The starting design is a nanobody of 113 residues, set against a DUF2007 domain-containing protein from Flavobacteriales. As it stands, the model cannot place it on the target with any certainty.

Target sequence: MSELVILLQSSYLYEIEIAKSKLASRDIPSYVKNEFVNNVAVFPMSQNYVLVVSENDLEEAKKILEEDDSVDESEML

Starting nanobody: QVQLVESGGGLVQPGRSLRLSCAASGYYFRYLNHAWYRQAPGKQRELVASIDHNGITNYADSVKGRFTISRDNGKNTVYLQMNSLKPEDTAVYYCNVANTKYWGQGTQVTVSS

This is the structural model for those sequences.
Amino acid sequence: MSELVILLQSSYLYEIEIAKSKLASRDIPSYVKNEFVNNVAVFPMSQNYVLVVSENDLEEAKKILEEDDSVDESEML
Amino acid sequence: QVQLVESGGGLVQPGRSLRLSCAASGYYFRYLNHAWYRQAPGKQRELVASIDHNGITNYADSVKGRFTISRDNGKNTVYLQMNSLKPEDTAVYYCNVANTKYWGQGTQVTVSS
């Protein structure tokens, strides 16, 4: 029995969709949730999209995302 | 288990500076968003500052130009640098994984002569 854990949050659905596609290409299931938690703050709440994975897949999912971080940091030099 | 532990609160004189830290564990810090809230006695908890995982920040009008939120992904830590402190900044300050139920226990900041 595996639990779903948060892998990524974003105000931008496109960022979630990119991550989900990368995981799917490596055979890791992931799920998008649109979660909106209001506080009594004085300014508008942003969209809160979350991408969740099985806890059993979390370490592999992290590695996949970290590959992209390394590319992004050195990309276009 | 998700844990957020605030530190760096204390008693300071008006006009001085203070730096709060929020140490995070039990989740994948790098891609989650974080916020600082504060609550004075008898008042509602209010958003002070937020930072997303890309480093984009947002601030309450009452603290703009005085407070700076930042994050260190290598240390799994979020900071709040508070400059030019005023008595109105007196509150318990809470760290939060933005738009979630995960909160720290809070750290007291008191600005008084």
């Amino acid at each position: 029995m595996s639990e779903l854990v948060i892998l990524l949050q974003s105000s931008y659905l496109y960022e979630i969709e990119i991550a989900k596609s990368k995981l799917a290409s490596r055979d890791i299931p992931s799920y998008v949730k649109n979660e909106f938690v209001n506080n009594v703050a004085v300014f508008p709440m942003s969209q809160n999209y979350v991408l969740v994975v099985s806890e059993n897949d979390l370490e592999e999912a992290k590695k996949i995302l970290e590959e992209d971080d390394s590319v992004d940091e050195s990309e276009m030099l | 288990q998700v844990q957020l532990v605030e530190s760096g609160g204390g008693l300071v004189q008006p006009g001085r500076s203070l730096r709060l830290s929020c140490a995070a564990s039990g989740y994948y810090f790098r891609y989650l968003n974080h916020a600082w809230y504060r609550q004075a006695p008898g008042k509602q908890r209010e958003l002070v500052a937020s930072i997303d995982h890309n480093g984009i920040t947002n601030y309450a009008d009452s603290v703009k130009g005085r407070f700076t939120i930042s994050r260190d992904n290598g240390k799994n830590t979020v900071y709040l640098q508070m400059n030019s402190l005023k008595p109105e900044d007196t509150a318990v300050y809470y760290c939060n994984v933005a738009n979630t139920k995960y909160w720290g226990q809070g750290t007291q900041v008191t600005v008084s002569s």

All structures here are predictions, and every outcome is computed from them rather than measured. Residues are numbered sequentially along each chain, not by an antibody scheme. Each variant makes replacements in the baseline, the best nanobody so far, and is compared with it.

The first variant, Y28S+Y31F+H53K, ranks better than the start and becomes the baseline. A defined pose appears, with CDR1 lying along a target strand. The nanobody's S28 hydrogen-bonds to the backbone of target L7 and rests against L7 and K62. F31 nestles among the target's L8, L65, E66 and D69, while its backbone pairs with that of Q9. From CDR2, K53 lies across target L8, hydrogen-bonds to the Q9 backbone and forms a salt bridge with E15. All three look useful, but their contributions cannot be separated.

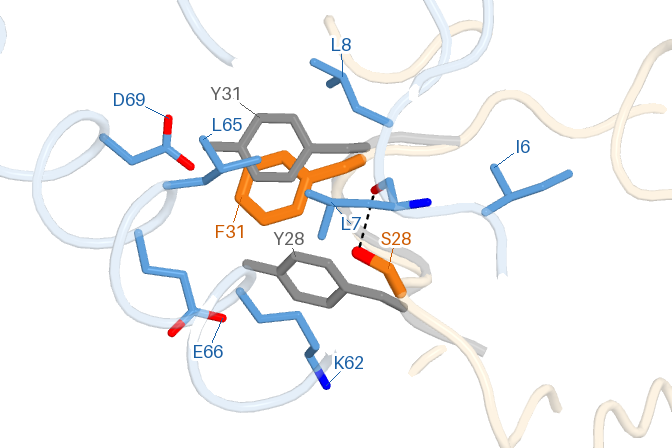
Y31F and Y28S near target L7, L8, K62 and L65, with old side chains in gray, new ones in orange and target residues in blue. These views use one predicted model apiece and draw its polar contacts as dashes; the description keeps to bonds found in a majority of the models.

With R30Q+F31L+N96D, the modelled interface deteriorates sharply, and the pose becomes uncertain. In the baseline, R30 forms salt bridges with the target's E66 and D69, which neutral glutamine cannot do. Leucine offers the target's L8 and L65 less surface than the F31 ring, and N96D adds a charge in CDR3 where asparagine only brushed target N38. Any of these could contribute.

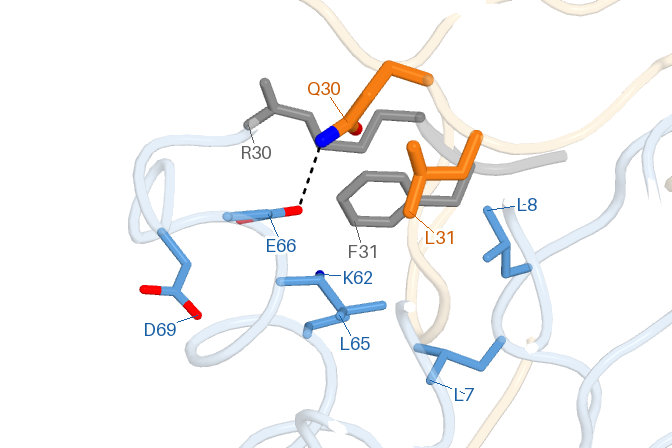
F31L and R30Q beside target L8, L65, E66 and D69.

K101D leaves the ranking essentially unchanged and is not adopted. This CDR3 position only grazes target V37, whether it holds lysine or aspartate, which may be why reversing its charge matters so little. A few contacts disappear elsewhere, including that of the nanobody's F31 with target D69, at no evident cost.

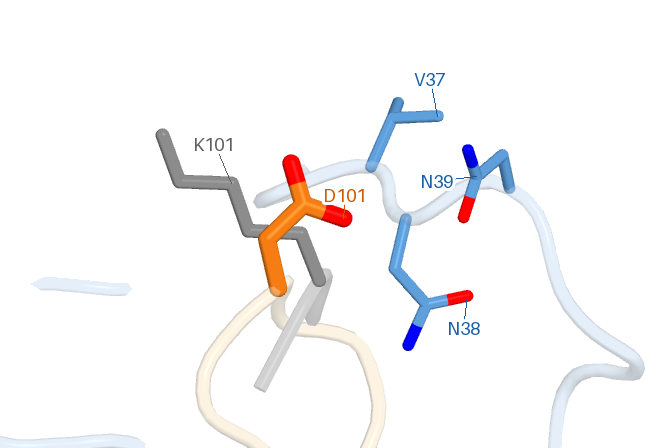
K101D near target V37, N38 and N39.

A98N is predicted to weaken binding. In the baseline, A98 of CDR3 hydrogen-bonds to target Q9 through its backbone; with asparagine there, the model no longer settles on a pose. Asparagine could make the same backbone bond, so the contacts do not explain the result.

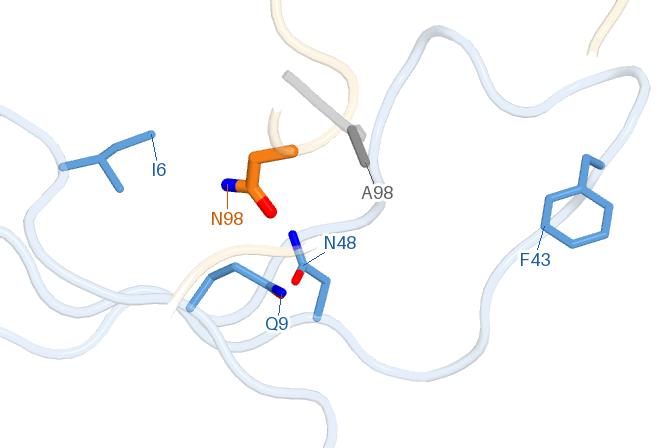
A98N with target I6, Q9, F43 and N48.

L32T is predicted to stabilize the complex greatly, and it joins the baseline. Leucine at this CDR1 position lay against the target's I6, L8 and Q9, whereas threonine touches just Q9. The nanobody's F31 also loses touch with target D69, but S28 gains a backbone-to-backbone hydrogen bond with target I6. A plausible reading is that the smaller side chain lets the loop fit the strand more closely. Burying more hydrophobic surface need not help if it keeps two backbones apart.

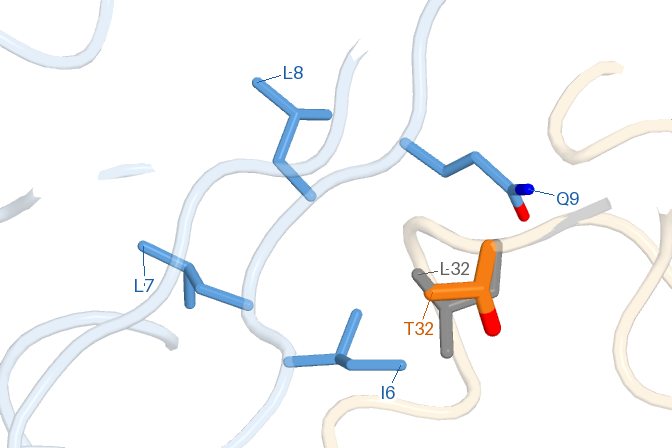
L32T against target I6, L7, L8 and Q9.

Predicted affinity is lower for N99Y. The asparagine in CDR3 sits against the target's F36 and N48 and makes a backbone hydrogen bond to N48. Tyrosine preserves the N48 interactions but loses F36 and finds no new partner, suggesting that the large ring fits this spot poorly.

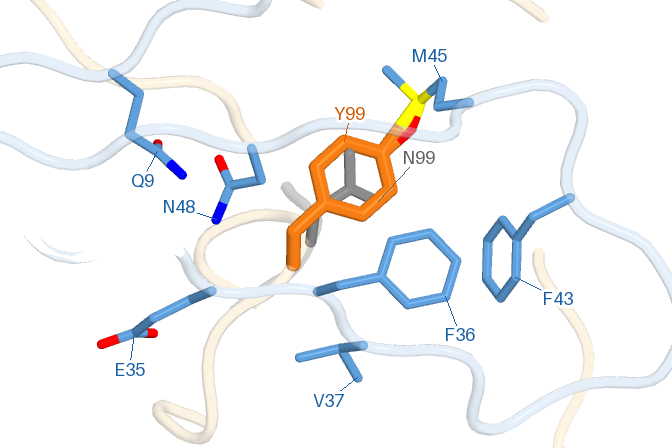
N99Y near target F36, V37, F43 and N48.

D52W+K53F+N99Y ranks far worse, and no reliable pose emerges. Besides repeating the tyrosine at 99, it puts two aromatic residues into CDR2. D52 had no lasting contact with the target, but K53 did: phenylalanine can supply neither its salt bridge to target E15 nor its side-chain hydrogen bond to the Q9 backbone. That loss is a likely contributor, though the added bulk may matter too.

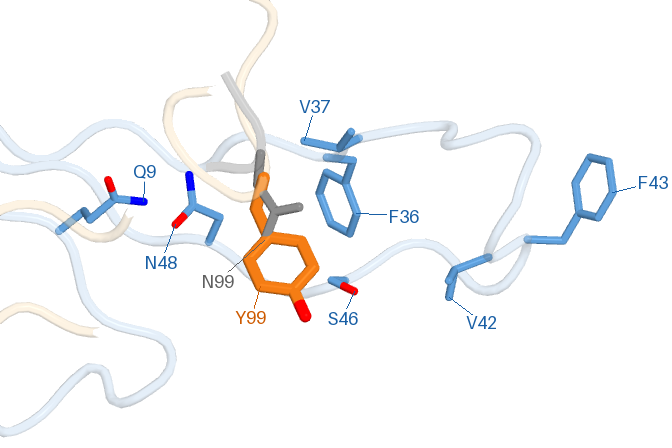
N99Y, one of this variant's replacements, with target F36, V42, F43 and N48.

On its own, Y27R is predicted to destabilize the complex severely. Y27 in CDR1 makes only glancing contact with the target's I6 and L58, yet with arginine the model loses its hold on the pose. So light a contact hardly explains this. The tyrosine may help shape the loop, or a positive charge may be unwelcome near target K62.

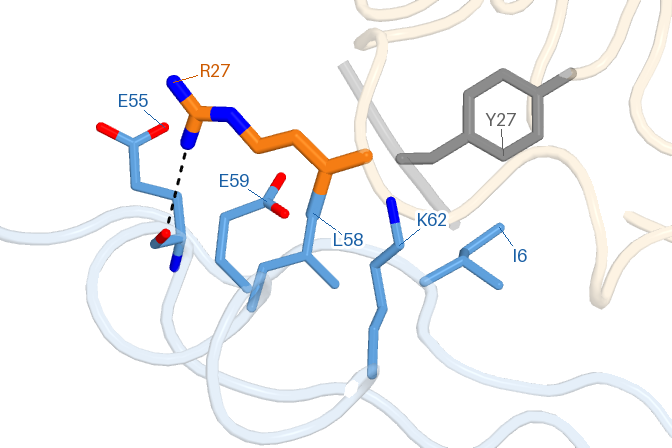
Y27R among target I6, E55, L58 and K62.

For F31N+S50T+K101F, predicted affinity is much lower. N31 keeps the backbone pairing with target Q9 and the contact with L8, but no longer reaches the helix residues L65 and E66. The nanobody shifts, and its R30 loses the salt bridge to target D69. T50 in CDR2 and F101 replace residues that had no stable contacts, and now meet target F43 and V37, respectively. These gains apparently do not make up for the looser hold on the helix.

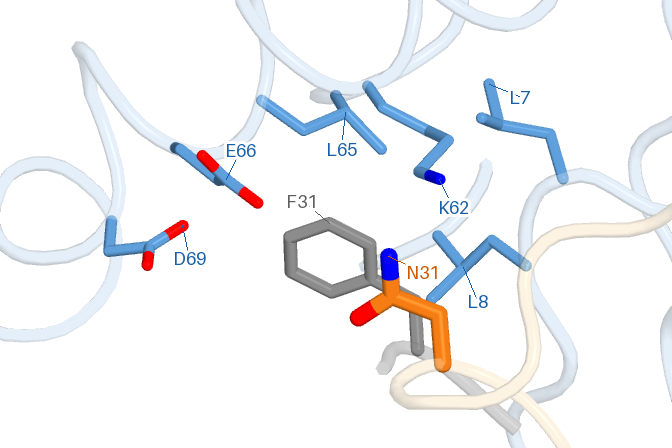
F31N facing target L8, L65, E66 and D69.

The modelled interface deteriorates badly with Y27V+S28I+F31S, leaving no trustworthy pose. Valine removes the ring that brushed target I6 and L58. Isoleucine lacks the hydroxyl that S28 offers the backbone of target L7, and serine is too small and polar to stand in for F31 against target L8 and L65. With so much of CDR1 altered, no single cause can be picked out.

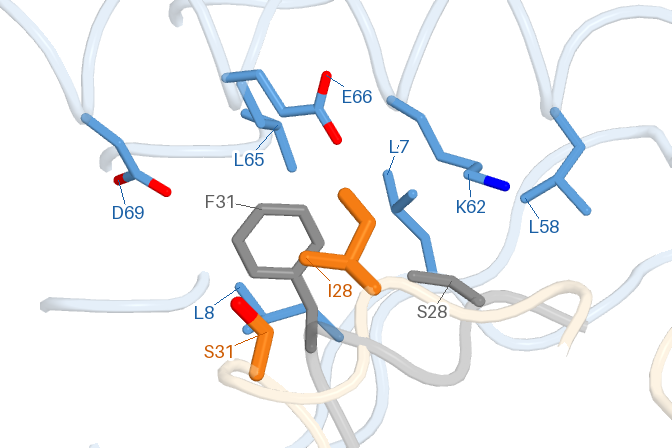
F31S and S28I near target L7, L8, L58, K62 and L65.

Y27F+S28A+N99D ranks worse than the baseline, despite several added contacts. F27 leans more firmly on target I6 than tyrosine did. D99 keeps target N48 and trades F36 for V42, hydrogen-bonding to its backbone, while the nanobody's R30 gains a salt bridge with target E66. A28 retains the backbone pairing with target I6 and still touches L7 and K62, but the hydrogen bond to the L7 backbone leaves with the serine hydroxyl. That may be the costly part, although the other replacements could share the blame.

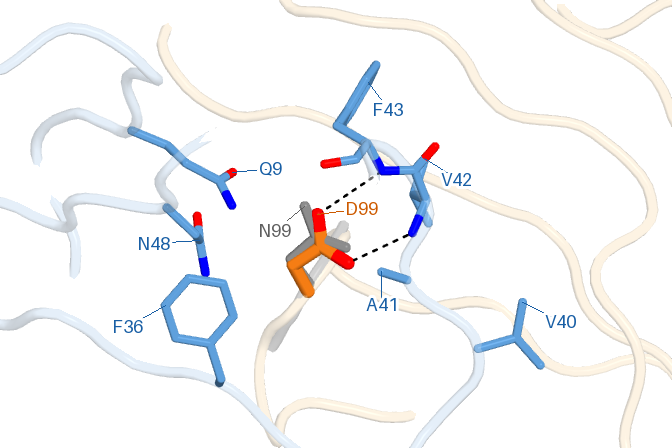
N99D beside target F36, V42, F43 and N48.

Y27D+S28Y+F31V is predicted to weaken binding drastically, and the model cannot position the nanobody reliably. Aspartate brings a charge to a position that bordered the target's hydrophobic I6 and L58. Tyrosine returns to 28, where it may be too large for the space serine occupies by target L7 and K62. Valine, in turn, probably cannot span target L8 and L65 as F31 does.

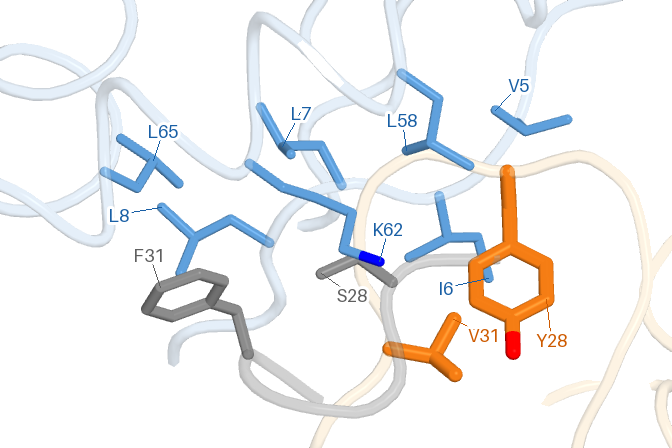
F31V and S28Y, laid onto the baseline's pose, with target I6, L7, L8, K62 and L65.

With R30K+A98N+K101D, the modelled interface improves, and all three replacements are carried forward. Their own contacts stay as they were: K30 keeps the salt bridge with target D69, N98 keeps the backbone hydrogen bond to target Q9, and position 101 still has no lasting partner. The pose moves, however, bringing the nanobody's T32 and T100 against target I6 and letting Y102 hydrogen-bond to the I6 backbone. This closer fit to the strand probably accounts for the gain.

Before L32T was in place, A98N alone ranked worse and K101D made no difference. A replacement's effect can depend on its surroundings, and since R30K is not tested alone, it cannot take the credit.

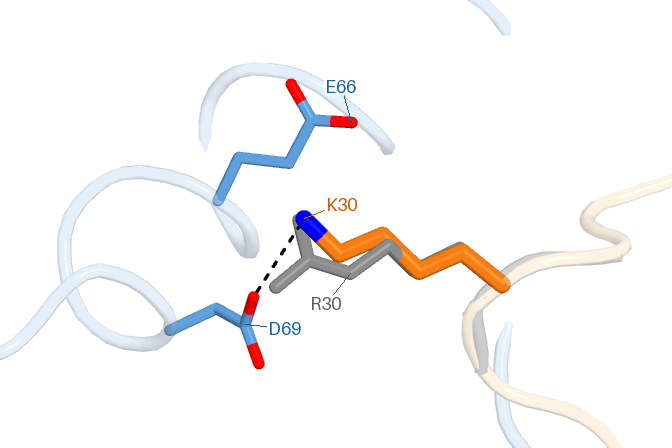
R30K next to target E66 and D69.

Predicted affinity falls steeply with K30I+T32S+K53R. Isoleucine gives up the salt bridge to target D69 and merely skims E66. Serine, lacking threonine's methyl group, barely reaches target I6 and Q9. R53 reproduces the lysine's contacts with target L8, Q9 and E15, so the CDR1 replacements are the likelier causes. The pose shifts, and a new contact between the nanobody's L47 and target F43 does not rescue it.

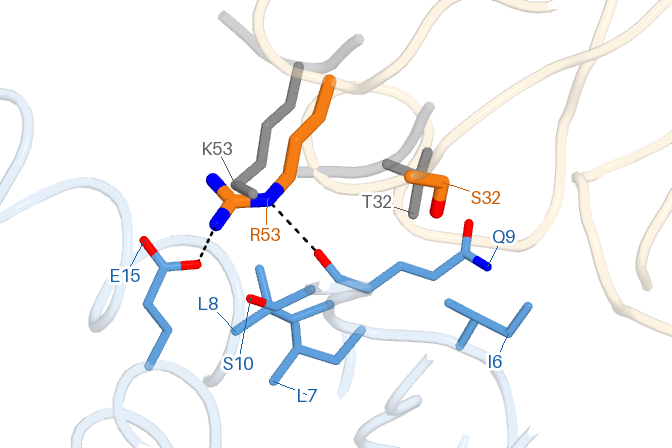
K53R and T32S with target I6, L8, Q9 and E15.

G26Q also ranks far worse. Both glycine and glutamine make only faint contact with the target's V5 and L58, so the interface offers no explanation. Glycine can adopt backbone angles that strain other residues, and the start of CDR1 may need that freedom.

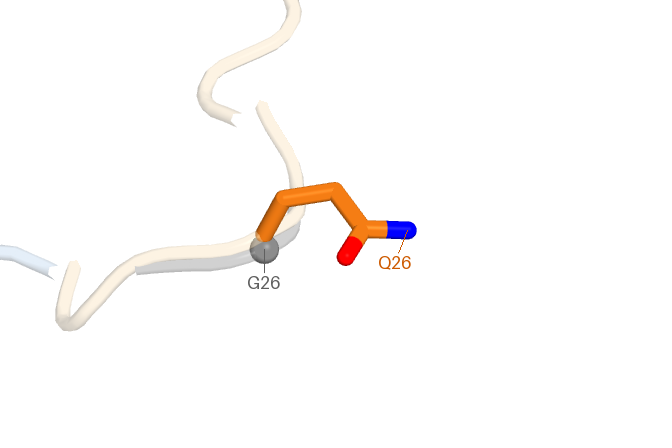
G26Q, with no target residue close enough to be drawn.

S28Y+V97H+N99S is predicted to destabilize the complex heavily, and the pose is again unresolved. Tyrosine displaces the serine that fitted against the target's I6, L7 and K62; no design with Y28 so far has had a well-defined pose. In CDR3, histidine adds bulk where V97 just brushed target Q9, and serine shortens the residue that rested on target N48. Crowding at 28 is a reasonable suspect, but it is not isolated here.

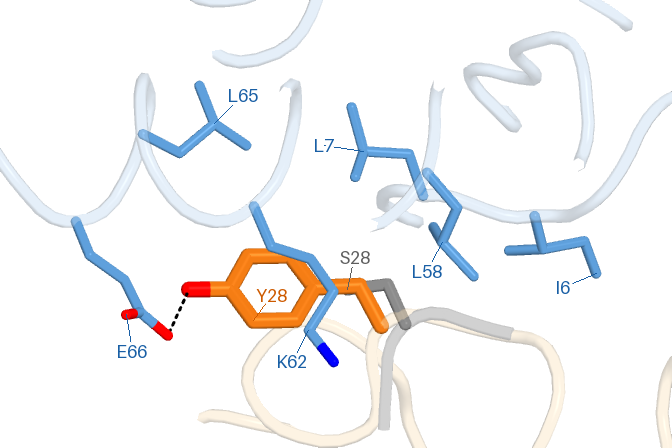
S28Y near target I6, L7, L58 and K62.

The modelled interface deteriorates with Y102I. Tyrosine at this CDR3 position both lies against target I6 and hydrogen-bonds to its backbone. Isoleucine keeps the contact but loses the bond, suggesting that hydrophobic contact alone is not enough at this part of the strand.

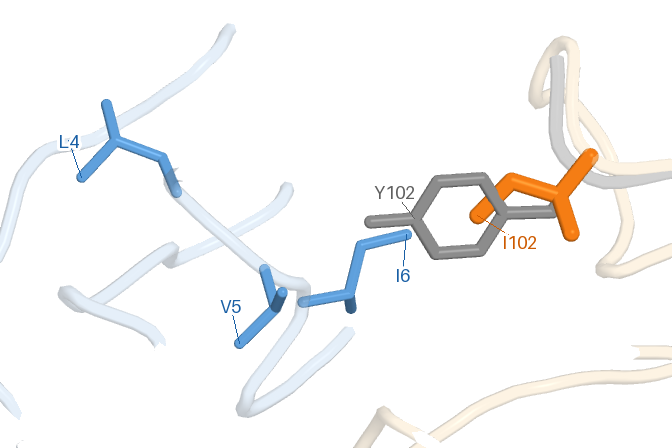
Y102I alongside target L4, V5 and I6.

Binding is predicted to be much weaker for S28I+F31W+Y102V. W31 keeps the contacts of phenylalanine and extends to target L7 and K62. But I28 now lies against target L58 and K62, without serine's hydrogen bonds to I6 and L7, and V102 scarcely reaches target I6. As the pose shifts, the nanobody's T32 loses target Q9, and N99 loses its hydrogen bond to target N48. The larger ring's extra contacts seem a poor exchange for these losses, though tryptophan itself may not be at fault.

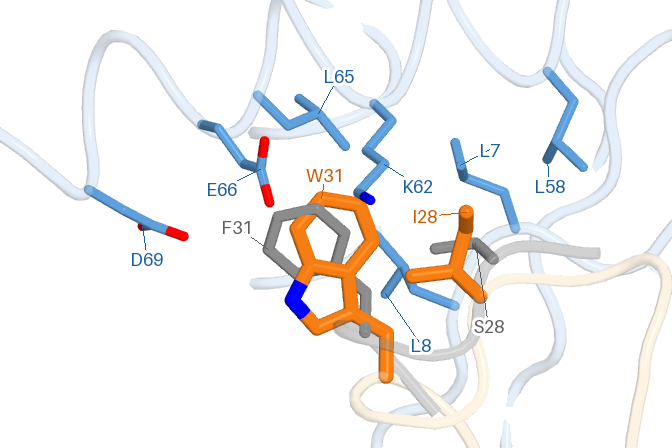
F31W and S28I among target L7, L8, L58, K62 and L65.

The best design overall is therefore the baseline reached with R30K+A98N+K101D. It carries Y28S+R30K+Y31F+L32T+H53K+A98N+K101D, ranks far better than the start, and has a confidently predicted interface.

Final nanobody: QVQLVESGGGLVQPGRSLRLSCAASGYSFKFTNHAWYRQAPGKQRELVASIDKNGITNYADSVKGRFTISRDNGKNTVYLQMNSLKPEDTAVYYCNVNNTDYWGQGTQVTVSS

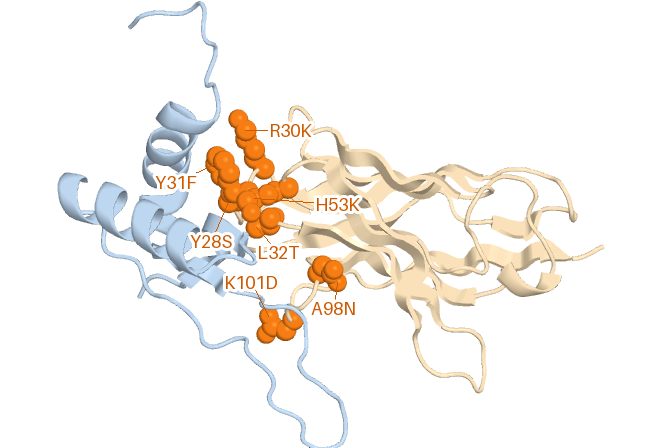
The whole final complex, with the target in pale blue, the nanobody in pale orange and side chains that differ from the start as orange spheres.

Against this target, the predictions favor a binder that fits closely along the strand from I6 to Q9 and hydrogen-bonds to its backbone. In the nanobody, that means a small serine at 28, pairing with target I6 and bonding to L7, and a compact threonine at 32, which does better than leucine. Tyrosine at 102 adds a bond to the target's I6 backbone, T100 rests on the same residue, and the backbones of N33 and N98 engage target Q9.

Around the strand, the models favor phenylalanine at 31, bridging target L8 and the helix at L65 and E66. They also favor positive side chains at 30 and 53, facing the target's acidic D69 and E15, and asparagine at 99 against target N48. Much of this evidence comes from combined replacements, so the preferences at 28, 30, 31 and 53 are less certain than those at 32, 99 and 102.

The predictions argue against bulk at 28 and 99, small or polar residues at 31, losing the charge at 30 or 53, and trading backbone hydrogen bonds for extra hydrophobic contact. They also favor keeping the nanobody's G26 and Y27: both have little contact with the target, yet G26Q and Y27R each carry a large predicted cost.